Biochemist: The target is the chemotaxis protein CheW from Clostridium, possibly just one domain of it: MNSYFEEQIEENDTISEKYITFYIDKEYYAIEIKYVLEIIGIQPITEIPKTPEFIKGIINLRGKIIPVMDVRTKFNKEFVQYHERTCIIVVEVDRVPTGLIVDGVSEVLKIEDHMISAVPSQEHEHTYIKGIGRIGEDIRIILDCKELIDGIEIY

The starting design is an 85-residue minibinder: MSKLSKKEELKRFEETIKEKFEKVKELVKKAKGASPEEREKLYNEILDIMFEALAYIFEFYENDLEMGYFVYRAVILKFNEILDQ

Computed backbone of the complex, before any changes:
Amino acid sequence: MNSYFEEQIEENDTISEKYITFYIDKEYYAIEIKYVLEIIGIQPITEIPKTPEFIKGIINLRGKIIPVMDVRTKFNKEFVQYHERTCIIVVEVDRVPTGLIVDGVSEVLKIEDHMISAVPSQEHEHTYIKGIGRIGEDIRIILDCKELIDGIEIY
Amino acid sequence: MSKLSKKEELKRFEETIKEKFEKVKELVKKAKGASPEEREKLYNEILDIMFEALAYIFEFYENDLEMGYFVYRAVILKFNEILDQ
Repeated sequence: MNSYFEEQIEENDTISEKYITFYIDKEYYAIEIKYVLEIIGIQPITEIPKTPEFIKGIINLRGKIIPVMDVRTKFNKEFVQYHERTCIIVVEVDRVPTGLIVDGVSEVLKIEDHMISAVPSQEHEHTYIKGIGRIGEDIRIILDCKELIDGIEIY
Repeated sequence: MSKLSKKEELKRFEETIKEKFEKVKELVKKAKGASPEEREKLYNEILDIMFEALAYIFEFYENDLEMGYFVYRAVILKFNEILDQ
């Protein structure tokens, strides 16, 4: 029997362990690809006054309104003007689409559960961090997409 | 202190949001039969009304951002349901 073919079959077993990776500054993050509807370039945003800073407003995507969140300011970082590489990762949680504004998208990676280490809890912040994924020498901060979207942090 | 005042304020808020839903429904129906240029104008009018509704939510819930965020997401879902009609 030819073992060459058996080795090639194993790479497709775990679709639920696939992540889309993105970056803010020099830090890399990952969310489960199952939440991702599409990835688009930055578009004009209709800003809403009196919102928390990370709630930037809405965009019009093919006739639907999509709320957008600035991930940088969700992480308590200073706002940075958007540019041509700025992306919106459109995710869906509880049937509500949300656009995640990020500095850029990197790649789709398979991150198995054994590659993910828990993060020691710090006070009441960062409930949206699921763990740290280690892929070789590289690390990715694994986010809980639902907690990221649902959570309101008090400053 | 004035529980009736809070109940009356919530009722007015809900009525205002409902009126905006109904206005958007009317404009969506009007846009179905419109020329491309009229449709674009009507759609911009729809976006303005939806924006006003979303801004009003955070104005109303300025002291309860958790509830404001919850209502904001629910209202967006409803607007998108209307737009699909």

Structural biologist: All the structures here are computed, and every effect on binding is inferred from those models, not measured.

Biochemist: What happens with isoleucine in place of the binder's Phe58?

Structural biologist: It brings a large predicted loss against the starting design, our reference. Phe58, in helix 2, rests against the target's Lys50, Thr51, Pro52 and Ile55. With isoleucine, the complex cannot be modelled reliably. A shorter, branched side chain probably fails to cover that loop as the flat ring does, so phenylalanine stays.

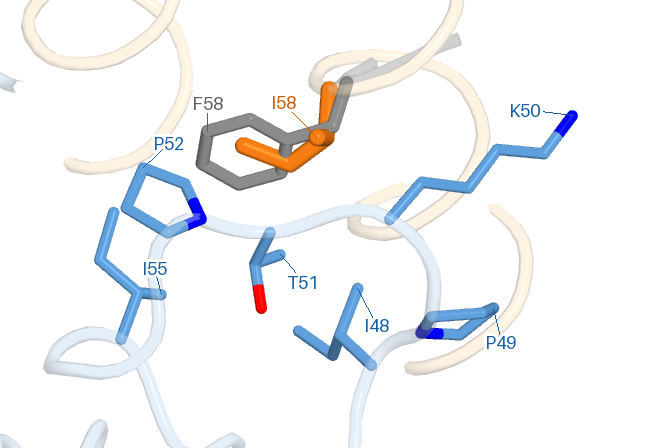
Isoleucine in place of Phe58 near the target's Lys50, Thr51, Pro52 and Ile55, with the old side chain gray, the new one orange and target residues blue. Dashes in these pictures mark polar contacts in a single prediction; the description keeps to bonds found in a majority of the models.

Biochemist: And methionine in place of Tyr43, also in helix 2?

Structural biologist: Predicted binding is essentially unchanged. The tyrosine lies against the target's Asn60 and Gly63, hydrogen bonding to the former and to the backbone of the latter. Methionine makes no lasting contact, which suggests those interactions contribute little. The reference keeps Tyr43.

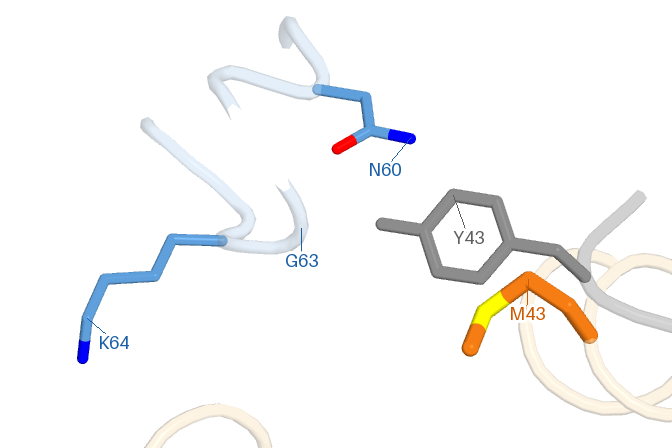
Methionine in place of Tyr43, with the target's Asn60, Gly63 and Lys64.

Biochemist: What about serine in place of Tyr69, in helix 3?

Structural biologist: That is a predicted loss, and it is not kept. Tyr69 touches the target's Ile55, Ile149, Asp150 and Ile152 and hydrogen bonds to the backbone of Ile149. The serine design has no trustworthy placement on the target. Serine still offers a hydroxyl, but presumably lacks the reach and greasy surface to serve those isoleucines.

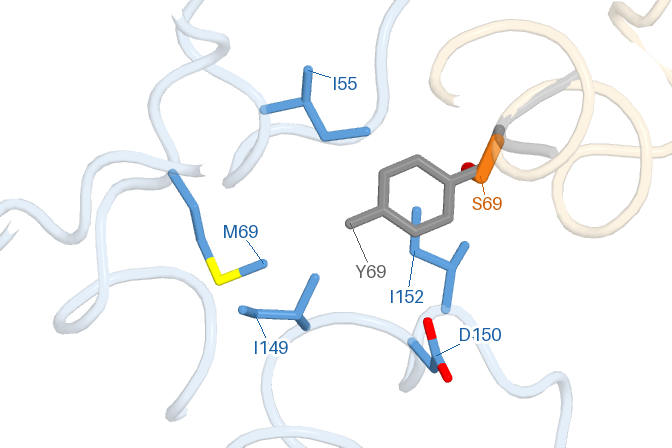
Serine in place of Tyr69, with the target's Ile55, Ile149, Asp150 and Ile152.

Biochemist: How does alanine in place of Asp84 fare?

Structural biologist: The prediction hardly moves. Asp84, at the end of helix 3, forms a salt bridge with the target's Lys64, whereas alanine has no stable partner. The binder's Tyr43 also stops packing against the target's Asn60 and Gly63. Water competes for exposed charges, which may explain why this bridge seems dispensable. The reference stands.

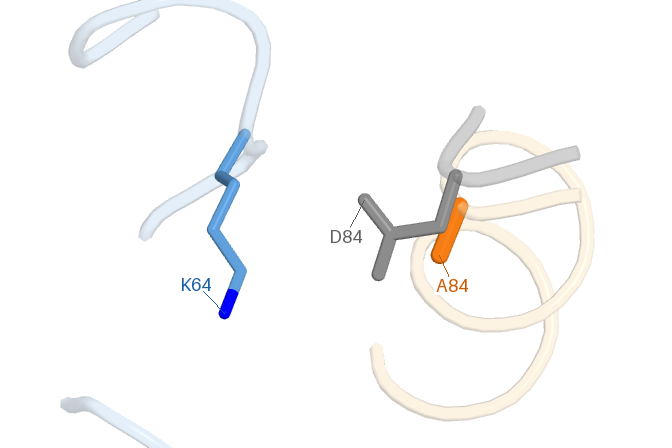
Alanine in place of Asp84, with the target's Lys64.

Biochemist: What does tyrosine in place of Leu54 do?

Structural biologist: A loss is predicted, so leucine remains. From helix 2, it nestles against the target's Ile48 and Ile58. Tyrosine leaves the binding arrangement uncertain, and I suspect its long, rigid ring and polar tip fit poorly against those nonpolar side chains.

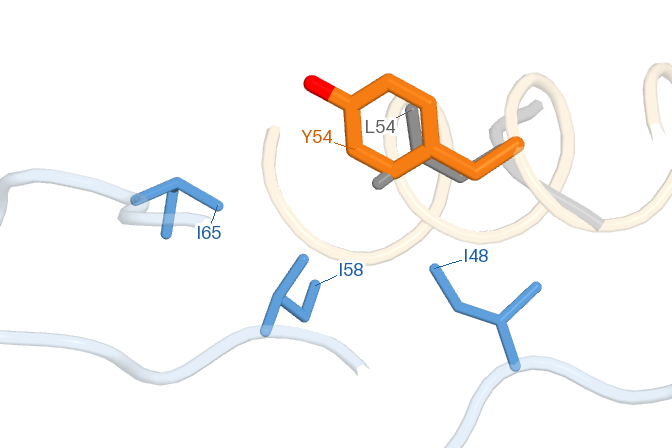
Tyrosine in place of Leu54, with the target's Ile48, Ile58 and Ile65.

Biochemist: And valine in place of Thr16, in helix 1?

Structural biologist: There is no appreciable predicted change. Neither residue makes steady contact with CheW, so trading a hydroxyl for a methyl has little obvious way to affect the interface. The starting design is still the reference.

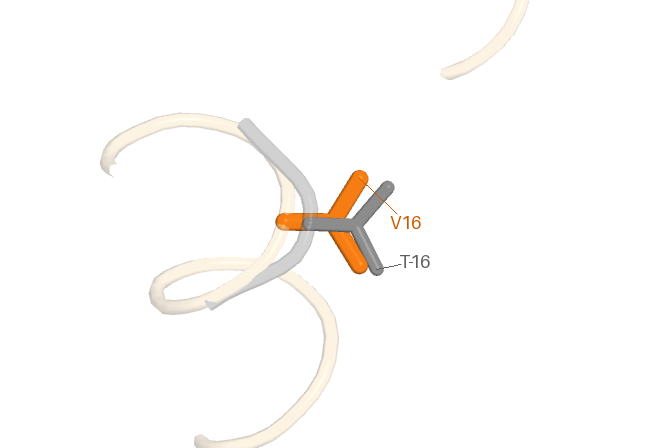
Valine in place of Thr16, with no target residue near enough to show.

Biochemist: What about lysine in place of Phe51, in helix 2?

Structural biologist: This gives a predicted gain and becomes the reference. Phenylalanine touches the target's Thr46, Ile48 and Pro49, while lysine retains only Thr46. Elsewhere, the binder's Glu59 gains a salt bridge to the target's Lys50. The binder's Tyr43, Tyr72 and Asp84 lose their respective packing or pairing with the target's Gly63, Ile48 and Lys64. Those contacts don't readily explain the gain, though a flexible, polar-tipped side chain may suit this spot better than a ring.

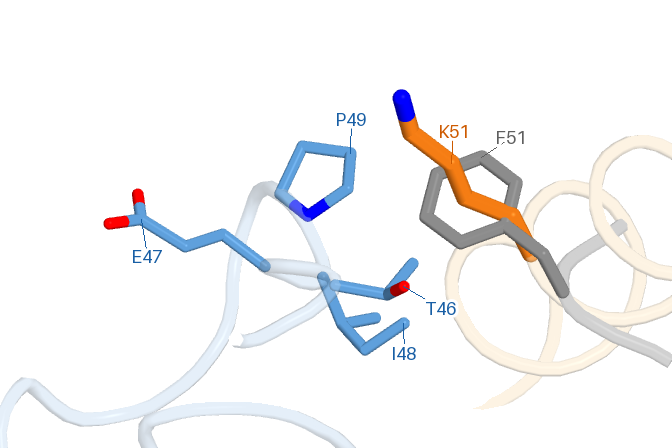
Lysine in place of Phe51, with the target's Thr46, Glu47, Ile48 and Pro49.

Biochemist: How does methionine in place of Tyr72, in helix 3, compare with that?

Structural biologist: The models show a gain, and the mutation is carried forward. Tyr72 touches the target's Ile55 and Pro67 and hydrogen bonds to the backbone of its Gly57. Methionine keeps just Pro67, but the surroundings shift. The binder's Glu62 replaces Glu59 as the partner of the target's Lys50, and the binder's Arg73 hydrogen bonds to the target's Val93 backbone. Our Phe58 trades the target's Ile55 for Lys50, and our Tyr69 leaves its Asp150. A slimmer side chain may let the helices settle more comfortably.

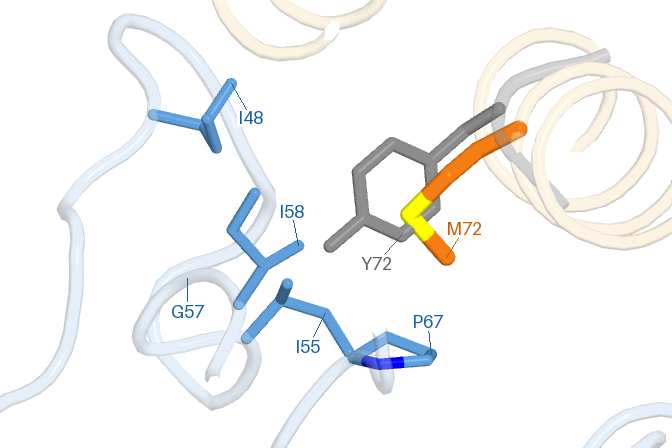
Methionine in place of Tyr72, with the target's Ile55, Gly57 and Pro67.

Biochemist: What comes of glycine in place of Met50, in helix 2?

Structural biologist: A predicted gain, making this design the new reference. Met50 leans on the target's Ile65, while glycine only grazes Ile58 and Ile65. The binder's Leu47 now reaches the target's Ile58 and Asn60, although our Leu54 loses the target's Ile58 and our Ile76 loses its Ile65. Glycine usually destabilizes a helix, but removing the side chain here may make room for a better fit.

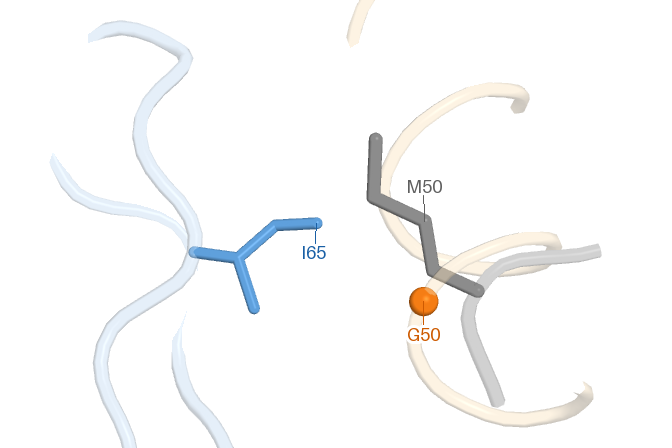
Glycine in place of Met50, with the target's Ile65.

Biochemist: And methionine in place of Leu77, in helix 3?

Structural biologist: It comes out about level in the predictions, so Leu77 stays. Leucine touches the target's Arg95 and Val96, and methionine touches Val96 alone. Either nonpolar side chain appears adequate beside that valine.

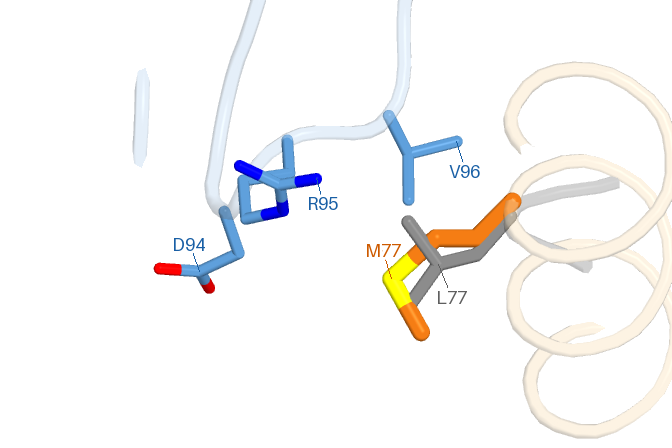
Methionine in place of Leu77, with the target's Asp94, Arg95 and Val96.

Biochemist: What about lysine in place of Arg73, on the same helix?

Structural biologist: The result is a predicted loss. In the reference, arginine lies against the target's Val96 and hydrogen bonds to its Thr98 and Val93 backbone. Lysine instead forms a salt bridge with the target's Asp150, which our Tyr69 also touches again. Meanwhile, our Leu65 and Met72 lose the target's Pro52 and Pro67, respectively. Charge alone seems insufficient, perhaps because arginine's broad, flat tip can bond in several directions. Arginine stays.

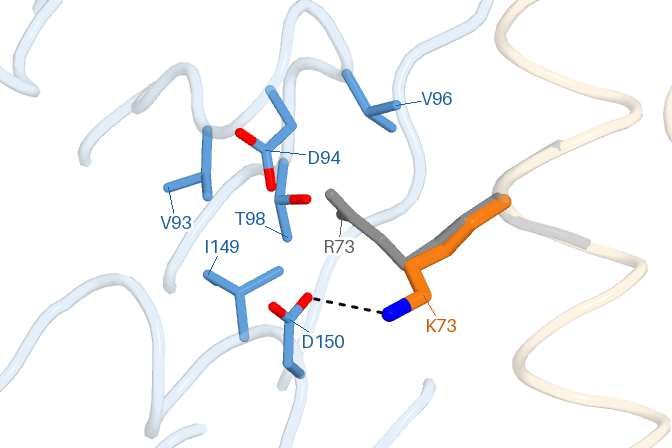
Lysine in place of Arg73, with the target's Val93, Val96, Thr98 and Asp150.

Biochemist: How does alanine in place of Leu47, in helix 2, turn out?

Structural biologist: Predicted binding holds steady. Alanine keeps the contact with the target's Asn60 but gives up its Ile58, and the binder's Asn80 loses a hydrogen bond to the target's Ile65 backbone. Leucine's bulk therefore looks optional, which cautions against crediting its contacts for the predicted gain with Gly50. The reference keeps Leu47.

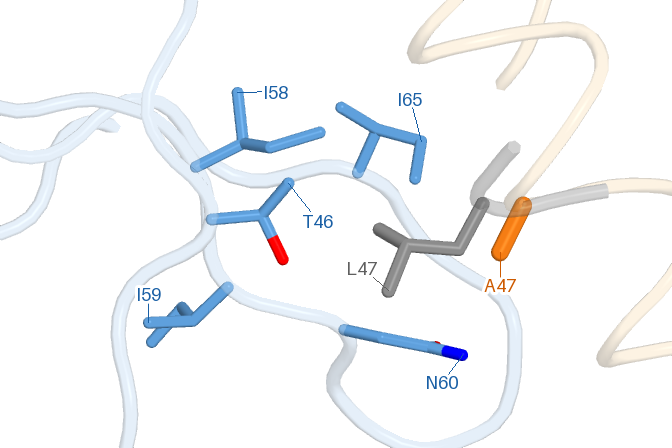
Alanine in place of Leu47, with the target's Ile58, Ile59 and Asn60.

Biochemist: And alanine in place of Ile76, in helix 3?

Structural biologist: Here the models predict a loss, and the mutation is dropped. Isoleucine spans the target's Pro67 and Val96, but alanine reaches only Pro67. Our Met72 picks up the target's Ile55, while our Glu81 loses a salt bridge to its Arg95. A lone methyl probably leaves this nonpolar patch underfilled.

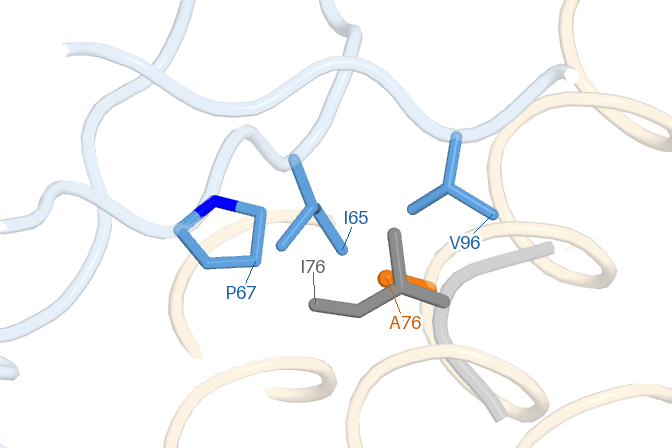
Alanine in place of Ile76, with the target's Ile65, Pro67 and Val96.

Biochemist: What happens with asparagine in place of Arg73?

Structural biologist: The predicted loss is large, worse than with lysine. Asparagine still touches the target's Val96, but the hydrogen bonds to its Val93 and Thr98 are gone. Lysine keeps the charge and much of the length, while asparagine keeps neither, so both may matter alongside arginine's bonding geometry. The reference is unchanged.

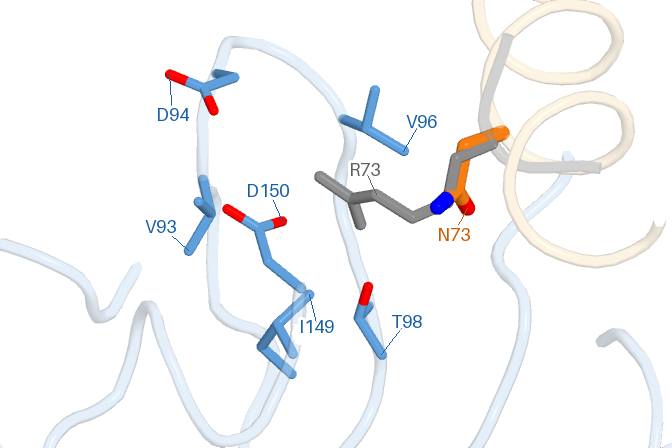
Asparagine in place of Arg73, with the target's Val93, Val96 and Thr98.

Biochemist: What about glutamate in place of the binder's Lys51?

Structural biologist: Reversing the charge makes little predicted difference. In the current reference, lysine lies against the target's Thr46 and Ile48, and glutamate does the same. So the earlier improvement probably owes less to positive charge than to replacing the ring with a flexible polar side chain. Lys51 is retained.

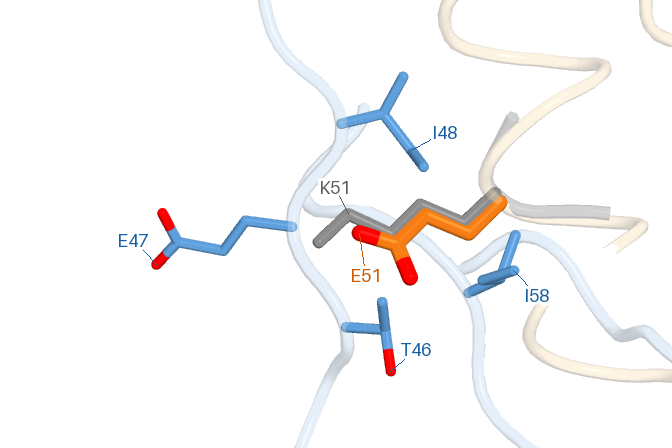
Glutamate in place of Lys51, with the target's Thr46, Glu47 and Ile48.

Biochemist: And isoleucine in place of Leu83, near the end of helix 3?

Structural biologist: That earns a predicted gain and takes over as the reference. Leucine touches only the target's Lys64, whereas isoleucine meets Gly63, Lys64 and Ile65. The two are the same size, so branching nearer the backbone seems to fit this stretch of the target more closely.

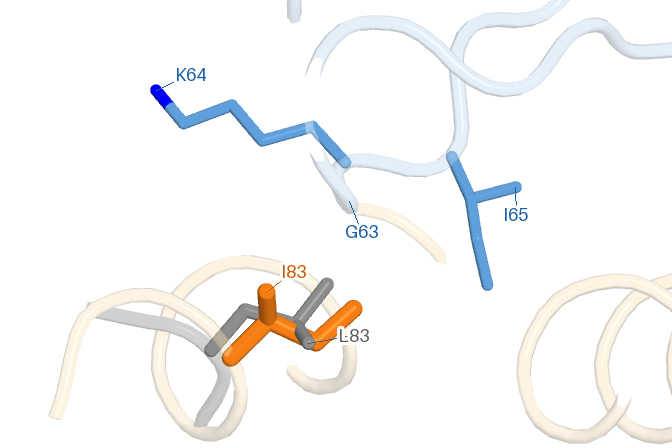
Isoleucine in place of Leu83, with the target's Gly63, Lys64 and Ile65.

Biochemist: What does alanine in place of Glu66, in helix 3, do?

Structural biologist: The predicted effect is neutral, so Glu66 stays. Glutamate rests against the target's Ile152 and Ile154, and alanine touches its Tyr155 instead. That tail of the target seems to have no particular need for the acidic side chain.

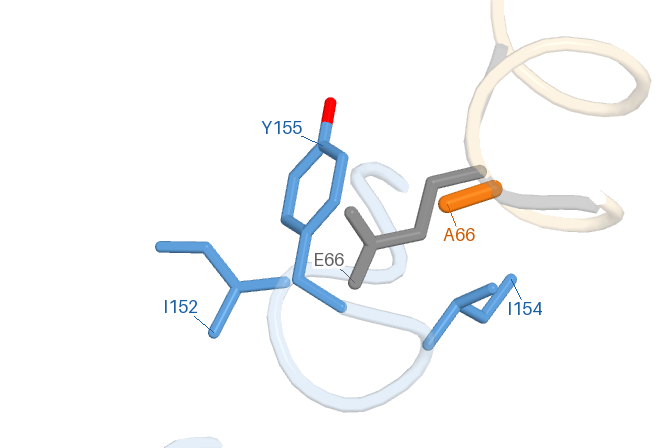
Alanine in place of Glu66, with the target's Ile152, Ile154 and Tyr155.

Biochemist: Which design is best overall?

Structural biologist: The one combining Lys51, Met72, Gly50 and Ile83, which has a confidently modelled interface and a large predicted gain over the start: MSKLSKKEELKRFEETIKEKFEKVKELVKKAKGASPEEREKLYNEILDIGKEALAYIFEFYENDLEMGYFVMRAVILKFNEIIDQ

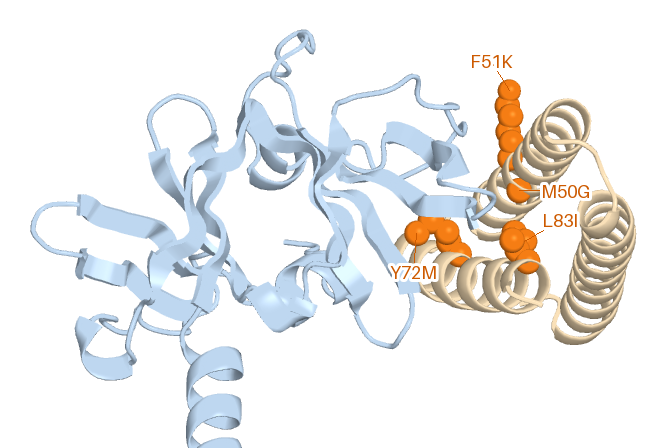
The whole final complex, with the target pale blue, the binder pale orange and side chains that differ from the start as orange spheres.

Biochemist: So what does this target want from a binder?

Structural biologist: The predictions favor a largely nonpolar face on helices 2 and 3. The binder's Phe58 covers the target's loop from Lys50 to Pro52, its Leu54 meets the target's Ile48, and its Tyr69 lies against the target's Ile55, Ile149 and Ile152. Binder position 76 does better with isoleucine than alanine beside the target's Pro67, and position 83 prefers isoleucine to leucine along the target's Gly63 to Ile65. The key polar residue appears to be the binder's Arg73, hydrogen bonded to the target's Val93 backbone.

Elsewhere on the binder, the models favor less bulk: glycine at 50, methionine at 72, and a flexible side chain of either charge at 51. Positions 43, 47, 66, 77 and 84 tolerate the mutations tried, despite touching the target. The predictions argue against shrinking Phe58, Tyr69 or Ile76, putting tyrosine at 54, or replacing Arg73, even with another positive residue.